# Mutating a minibinder against a YCII-related domain-containing protein

The target is a YCII-related domain-containing protein from Alphaproteobacteria.

Target sequence: MYYAILAYHEEGVVESWSKEEDAALMTELLEVNDRLVAEKSLGPAARLGPPQGAVTLRGKGAGLVIDGPFAETKEQLLGFYVVDFPTLDAAVAAARDLRRVNPTAVYEIRPISLYLPGAPLSSGEGG

Starting binder: SEAEALARARIVFRRMAEEGLRRGDSPEEVRPVFEVLYDRFVKRGYDAAAVRQIFRDEFARYLELAR

A model of the two together, with the target as the first chain:
Amino acid sequence: MYYAILAYHEEGVVESWSKEEDAALMTELLEVNDRLVAEKSLGPAARLGPPQGAVTLRGKGAGLVIDGPFAETKEQLLGFYVVDFPTLDAAVAAARDLRRVNPTAVYEIRPISLYLPGAPLSSGEGG
Amino acid sequence: SEAEALARARIVFRRMAEEGLRRGDSPEEVRPVFEVLYDRFVKRGYDAAAVRQIFRDEFARYLELAR
């Protein structure tokens, strides 16, 4: 079964990290990701930019674009993982490995009812 | 595989450079961040020469974009 692991941080916590601390954390998180890839348990994962760069489209018809994230909350969505595990408990165990490296994060783990991987996305090539 | 692991490492170097561009960081502020990445990847057993080449490639790209 596929699960989404949604990573949240309290507002201001990520912004308080030095550039060096953020880089170090990224390498530790990548190590967990590499282990999950080796186990064939990790699909797509991404880290989102800061919520100050978000916009929200809502309302009737074509909708209105409003600056900021969907809701101003204490904890803000900053990343996600798509994982494949036989049970929710196994997906929670994977989230615990992520939390061990990133203890200020809160992880929401939800079963995925429909997964459409789409086409691989192009990345910029060097040069 | 090793190639896949190095591809993910390159993504991390690129992300840190892009954050530096967004913040308007100087090259002198970005280079220490890259040195932390290099040191951490090598300590985790990544091939040092390969990571150094990623470092060089991604920092050169950053300098070009920062001009």

Nothing here is measured: all structures and effects on binding are computed predictions.

## p.Arg8Leu and p.Arg14Ser

In the predictions, p.Arg8Leu with p.Arg14Ser appears to compromise binding. In the binder's first helix, Arg8 forms a salt bridge with target Asp34 and rests against target Leu30, while Arg14 only grazes the target. Leucine cannot form that bridge, but this design has no reliable pose to reveal the cause. The starting design stays.

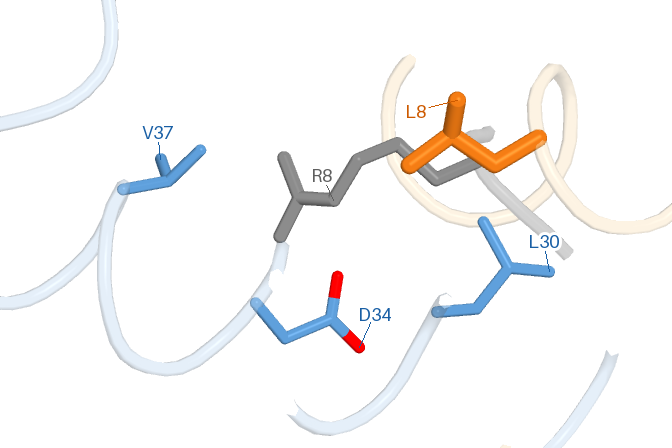
Binder p.Arg8Leu, with the old side chain gray, the new one orange, and target Leu30, Asp34 and Val37 blue. In every panel, a dashed line is a polar contact in that particular model; some don't hold up in repeat predictions, and the text doesn't count them.

## p.Met16Tyr and p.Phe41Met

The computed effect of p.Met16Tyr with p.Phe41Met is favorable. In the first helix, binder Tyr16 keeps methionine's contacts with target Asp22 and Ala23, reaches Met26, and hydrogen-bonds to both the side chain and backbone of Asp22. In the second helix, binder Met41 retains target Thr27 but loses Leu30. Both mutations are carried forward.

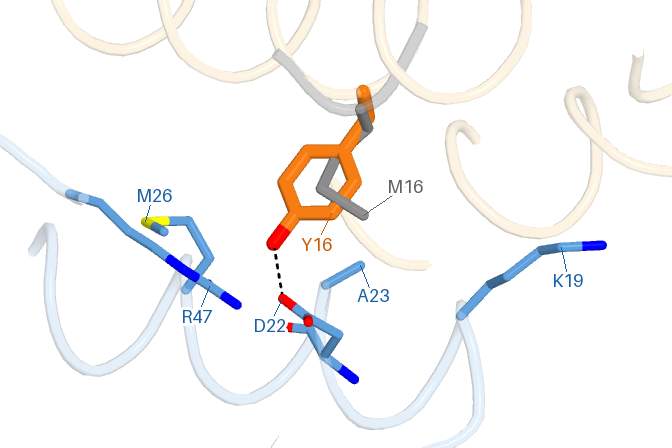
Binder p.Met16Tyr beside target Asp22, Ala23 and Met26.

## p.Tyr16Asn and p.Arg40His

With p.Tyr16Asn and p.Arg40His, predicted binding worsens sharply relative to the best design so far. No dependable pose emerges. Asparagine may be too short to replace tyrosine at target Asp22, and a mostly neutral histidine would probably lose arginine's salt bridge to target Glu28. Neither is kept.

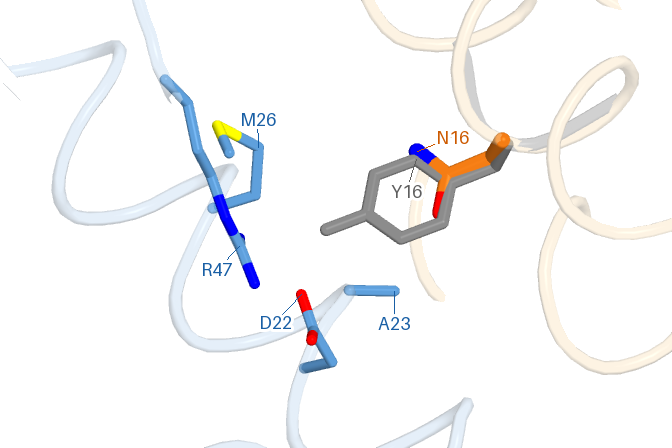
Binder p.Tyr16Asn, laid onto the earlier design's pose, near target Asp22, Ala23 and Met26.

## p.Arg8Val

For modelled binding, p.Arg8Val is essentially inconsequential. Valine still touches target Leu30 but gives up Val37 and the Asp34 salt bridge, and binder Val12 loses target Met26. The bridge therefore seems dispensable in this setting, although the binder keeps Arg8.

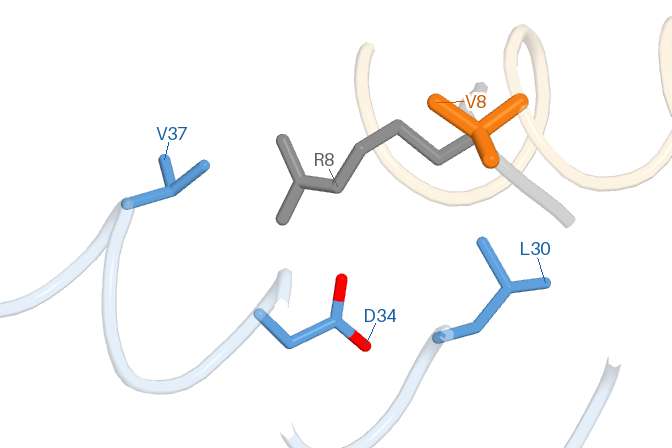
Binder p.Arg8Val with target Leu30, Asp34 and Val37.

## p.Arg40Gly and p.Tyr46Phe

Predicted affinity with p.Arg40Gly and p.Tyr46Phe is greatly improved. Binder Gly40 gives up the salt bridge to target Glu28 and only brushes Thr27. In a binder loop, Phe46 trades a hydrogen bond to target Asp34 for nonpolar contact with Leu30. Less bulk may let the helices settle together, and phenylalanine suits a leucine neighbor, but the two effects cannot be separated. Both mutations join the best design so far.

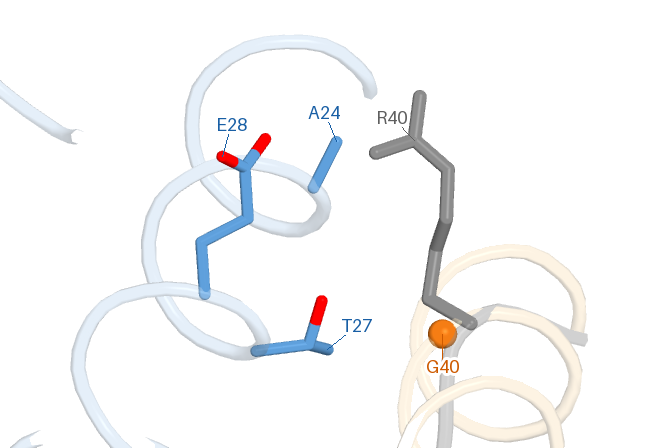
Binder p.Arg40Gly opposite target Ala24, Thr27 and Glu28.

## p.Val36Leu and p.Phe46Tyr

By computation, p.Val36Leu with p.Phe46Tyr appears to weaken binding severely. In the second helix, binder Val36 lies against target Glu20, Ala23 and Ala24, whereas the longer leucine meets only Glu20. Binder Tyr46 regains the hydrogen bond to target Asp34 but leaves Leu30. Either loss of nonpolar contact could matter, and both mutations are dropped.

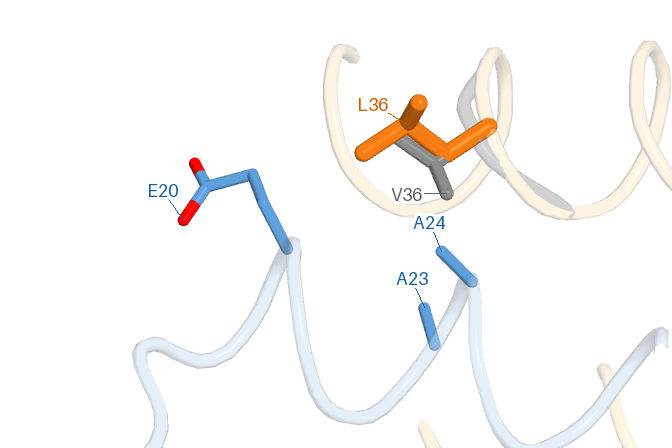
Binder p.Val36Leu beside target Glu20, Ala23 and Ala24.

## p.Tyr16Met and p.Arg23Trp

The prediction for p.Tyr16Met with p.Arg23Trp is strongly unfavorable. Methionine lacks the hydroxyl that suits target Asp22. Tryptophan removes a positive charge from the binder's first helix near target Lys19, but adds a bulky ring. The binder cannot be placed with confidence, so the cause is uncertain, and the design is set aside.

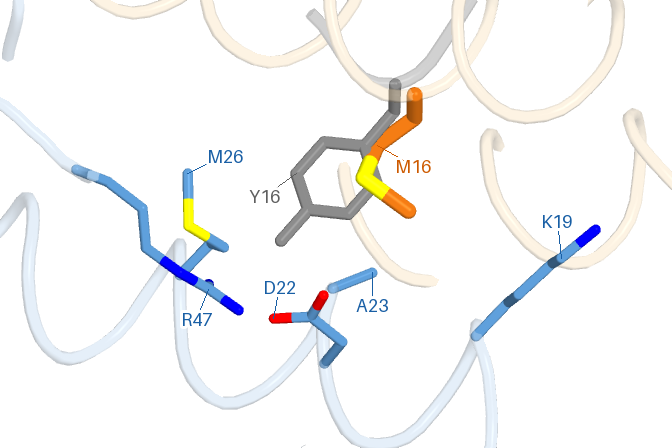
Binder p.Tyr16Met near target Lys19, Asp22, Ala23 and Met26.

## p.Arg15Tyr

With p.Arg15Tyr, modelled binding improves. Binder Arg15, in the first helix, forms a salt bridge with target Asp22 but also sits near the positive Arg47 on a target strand. Tyrosine instead leans on Arg47 and hydrogen-bonds to it. Replacing repulsion with these contacts probably outweighs the lost bridge, and this becomes the best design so far.

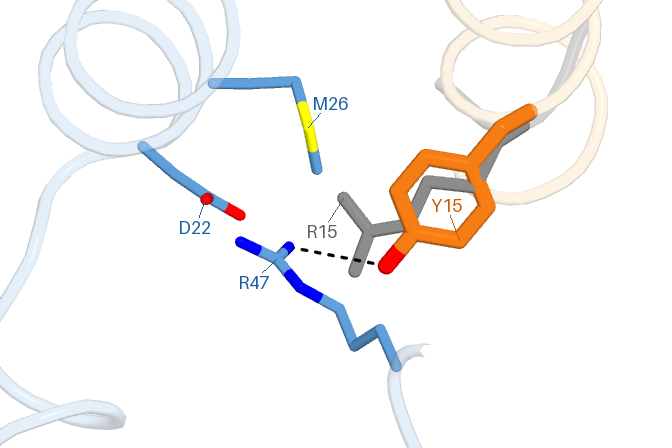
Binder p.Arg15Tyr with target Asp22, Met26 and Arg47.

## p.Ala5Met and p.Arg44Glu

For predicted binding, p.Ala5Met with p.Arg44Glu is harmful. Binder Met5, early in the first helix, makes fuller contact with target Asp34. Late in the second helix, however, binder Glu44 loses arginine's salt bridges to target Glu28 and Glu31 and puts a like charge beside Glu31. Repulsion is a plausible cause, and neither mutation is kept.

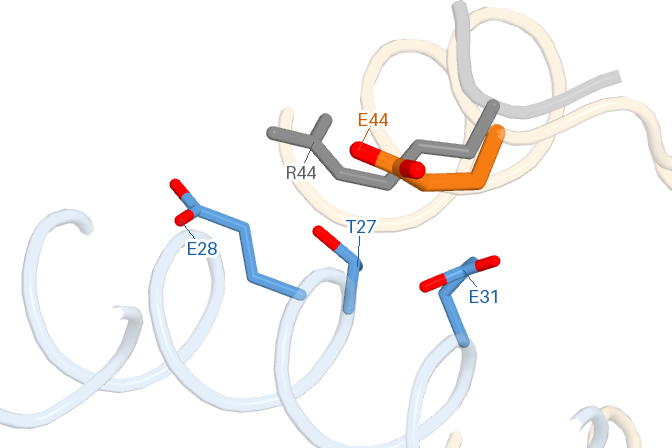
Binder p.Arg44Glu facing target Thr27, Glu28 and Glu31.

## p.Arg8Ile

Computed affinity with p.Arg8Ile is compromised. Isoleucine loses target Asp34 and Val37 and finds no stable partner. Binder Val12 leaves target Met26, while binder Arg44 shifts from target Glu28 toward Leu30 and Asp34. Since valine is tolerated without the salt bridge, the difference may lie in its contact with target Leu30 or in the mutations adopted since. Binder Arg8 stays.

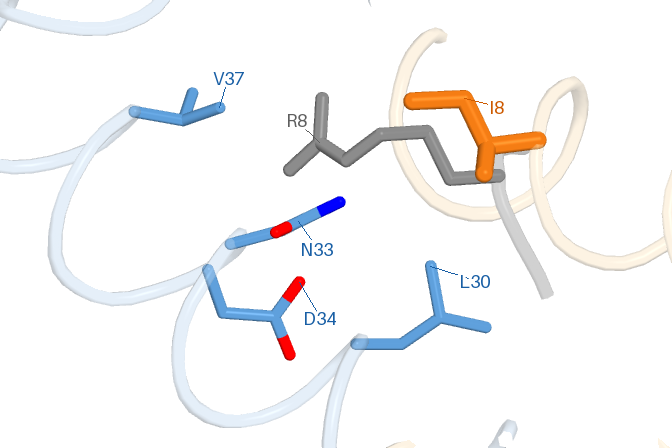
Binder p.Arg8Ile near target Leu30, Asn33, Asp34 and Val37.

## p.Val36Ala and p.Arg44His

In the predictions, p.Val36Ala with p.Arg44His appears to be neutral. Binder Ala36 only skims the patch that valine covers. Binder His44 loses the salt bridges but still touches target Glu28 and Glu31, hydrogen-bonding to the former. A new bridge from binder Lys43 to target Glu28 may compensate. The best design so far is unchanged.

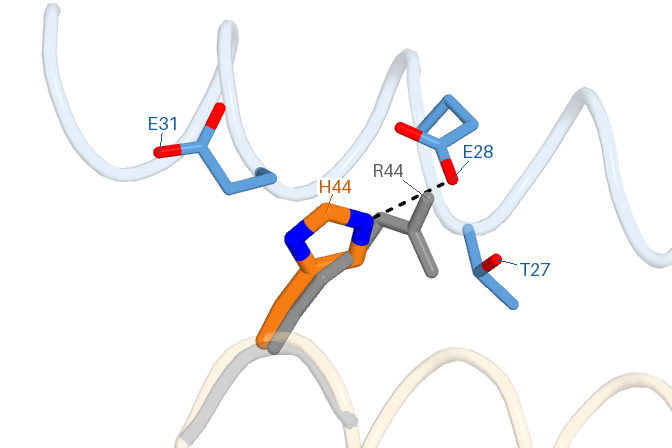
Binder p.Arg44His beside target Thr27, Glu28 and Glu31.

## p.Arg14Asp and p.Val36Tyr

The modelled effect of p.Arg14Asp with p.Val36Tyr is highly unfavorable. Binder Asp14 loses only glancing contacts with target Gly126 and Gly127. Binder Tyr36, like leucine before it, keeps target Glu20 but loses Ala23 and Ala24, suggesting that the ring is too large for this spot. Both mutations are discarded.

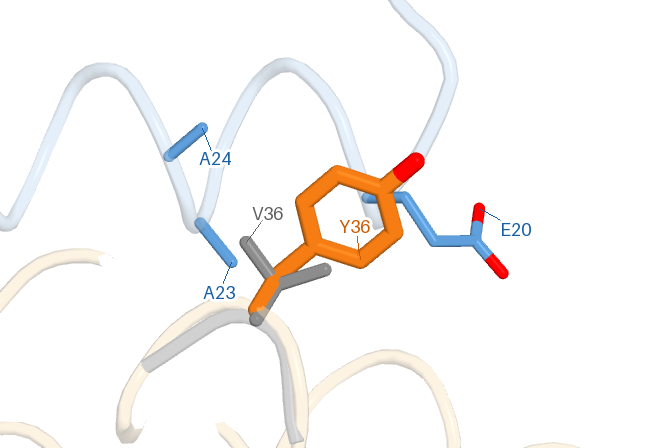
Binder p.Val36Tyr opposite target Glu20, Ala23 and Ala24.

## p.Val36Lys and p.Leu37Thr

With p.Val36Lys and p.Leu37Thr, binding is expected to worsen greatly. Binder Lys36 keeps valine's partners but brings a charge to target Ala23 and Ala24. Binder Thr37 scarcely reaches target Ala23, where leucine sits snugly, and binder Arg8 loses target Val37. The alanine patch may suit polar side chains poorly. Neither mutation is adopted.

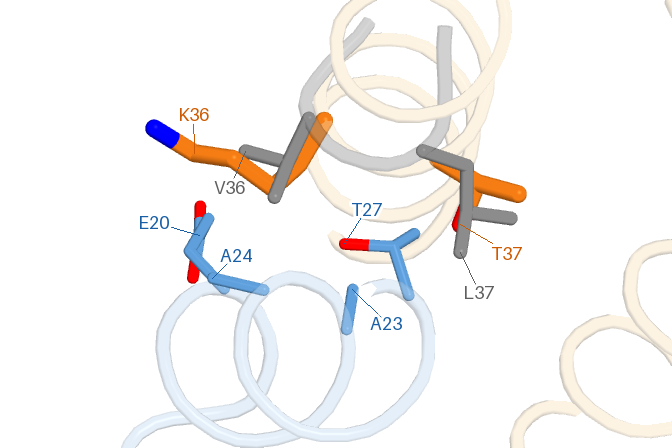
Binder p.Val36Lys and p.Leu37Thr with target Glu20, Ala23, Ala24 and Thr27.

## p.Tyr16Trp and p.Gly40Thr

For computed binding, p.Tyr16Trp with p.Gly40Thr is very harmful. Binder Trp16 adds contact with target Lys19 but loses the hydrogen bonds to Asp22, while binder Thr40 presses against target Thr27. Packing also grows elsewhere, yet apparently cannot offset the missing hydrogen bonds, the added bulk, or both. The pair is dropped.

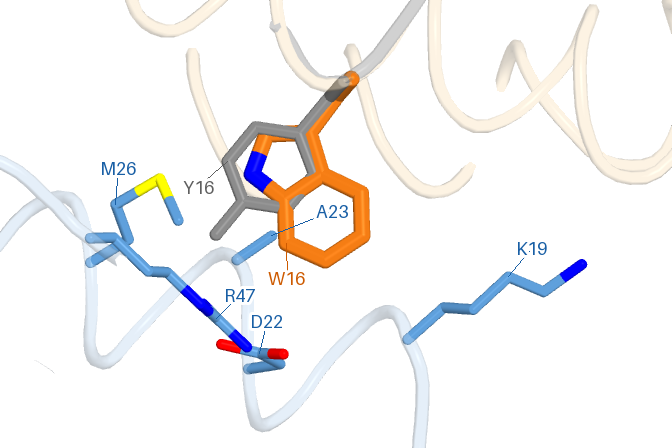
Binder p.Tyr16Trp among target Lys19, Asp22, Ala23 and Met26.

## p.Tyr16Met

Predicted affinity with p.Tyr16Met alone is reduced. Methionine still touches target Asp22, Ala23 and Met26, and binder Tyr15 gains contact with that Met26, but the hydrogen bonds to target Asp22 disappear. This single mutation isolates the value of binder Tyr16 and suggests that its hydroxyl matters. Tyrosine stays.

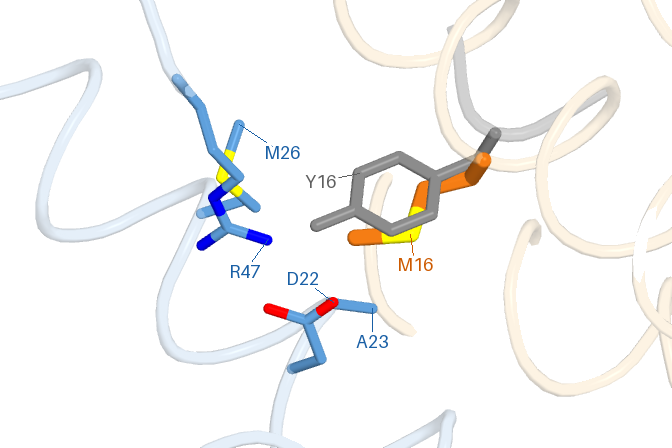
Binder p.Tyr16Met beside target Asp22, Ala23, Met26 and Arg47.

## p.Arg44Lys

As modelled, p.Arg44Lys appears to leave binding about the same. Lysine packs less against target Glu28 but preserves the salt bridges to both Glu28 and Glu31, so the exact shape of arginine seems unnecessary. The binder retains Arg44.

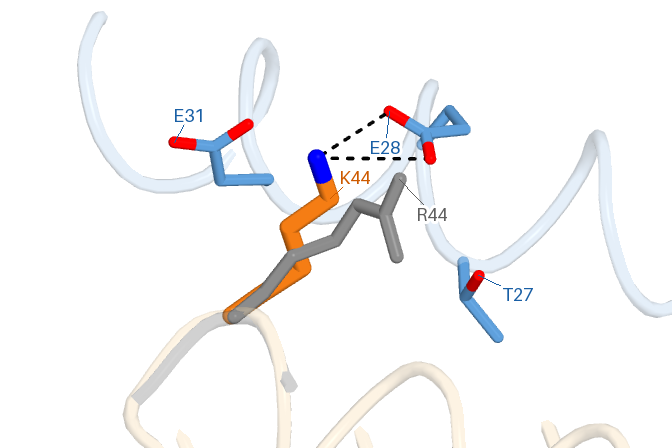
Binder p.Arg44Lys facing target Thr27, Glu28 and Glu31.

## p.Tyr15Ser and p.Arg44Val

The prediction for p.Tyr15Ser with p.Arg44Val is unfavorable. Binder Ser15 no longer reaches target Arg47, and binder Val44 touches target Glu31 without forming salt bridges. Each shorter side chain removes polar interactions, so either could contribute. Neither is carried forward.

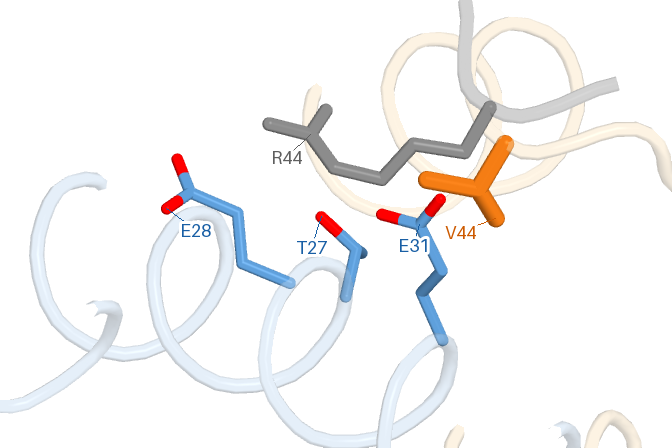
Binder p.Arg44Val near target Thr27, Glu28 and Glu31.

## p.Ala5Arg and p.Gly40Leu

With p.Ala5Arg and p.Gly40Leu, computed binding worsens steeply. Binder Arg5 gains a salt bridge to target Asp34, and binder Leu40 meets target Ala24 and Thr27, while binder Arg44 packs less against target Glu28. These contacts do not explain so large a drop, though leucine may hold the helices apart. The design is set aside.

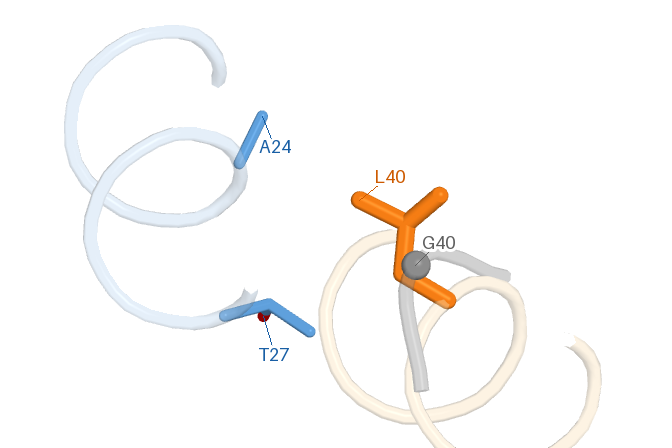
Binder p.Gly40Leu opposite target Ala24 and Thr27.

## The resulting design

The best design overall carries p.Arg15Tyr, p.Met16Tyr, p.Arg40Gly, p.Phe41Met and p.Tyr46Phe. It is predicted to bind far better than the starting design, and its interface is modelled with confidence.

Final binder: SEAEALARARIVFRYYAEEGLRRGDSPEEVRPVFEVLYDGMVKRGFDAAAVRQIFRDEFARYLELAR

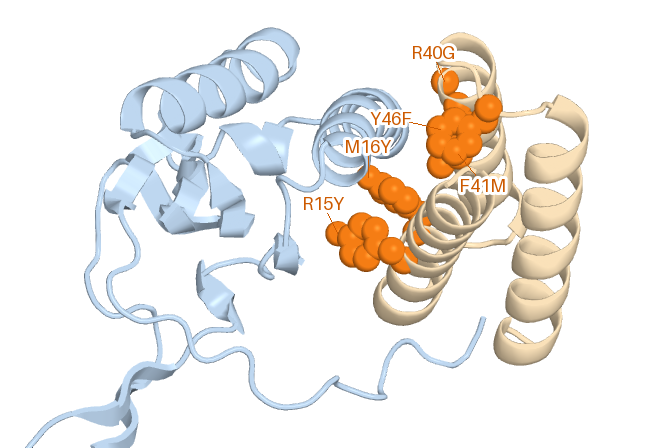
The whole final complex, with the target pale blue, the binder pale orange, and side chains that differ from the start as orange spheres.

## What this target wants from a binder

On the binder's first helix, the predictions favor tyrosine at positions 15 and 16, each supported by a single mutation. Tyr15 engages target Arg47 without charge repulsion, and Tyr16 combines packing with hydrogen bonds to target Asp22. Binder Arg8 pairs with target Asp34; valine is tolerated there in an earlier design, whereas isoleucine is disfavored.

On the second helix and the following loop, they favor a compact nonpolar residue at binder position 36 and leucine at 37 over the target's alanine patch, glycine at 40 opposite target Thr27, and phenylalanine at 46 against target Leu30. These preferences come from paired mutations and are less certain. Binder position 44 suits arginine or lysine, which bridge to target Glu28 and Glu31, and may tolerate histidine. Binder Asp25 and Glu29 form salt bridges with target Lys19 but are never varied.

The predictions disfavor designs with long or bulky side chains at binder position 36, added bulk at 40, a negative charge at 44, or lost hydrogen bonds at 15 and 16. Extra contacts alone do not ensure better predicted binding: each side chain's size and chemistry appear to matter more.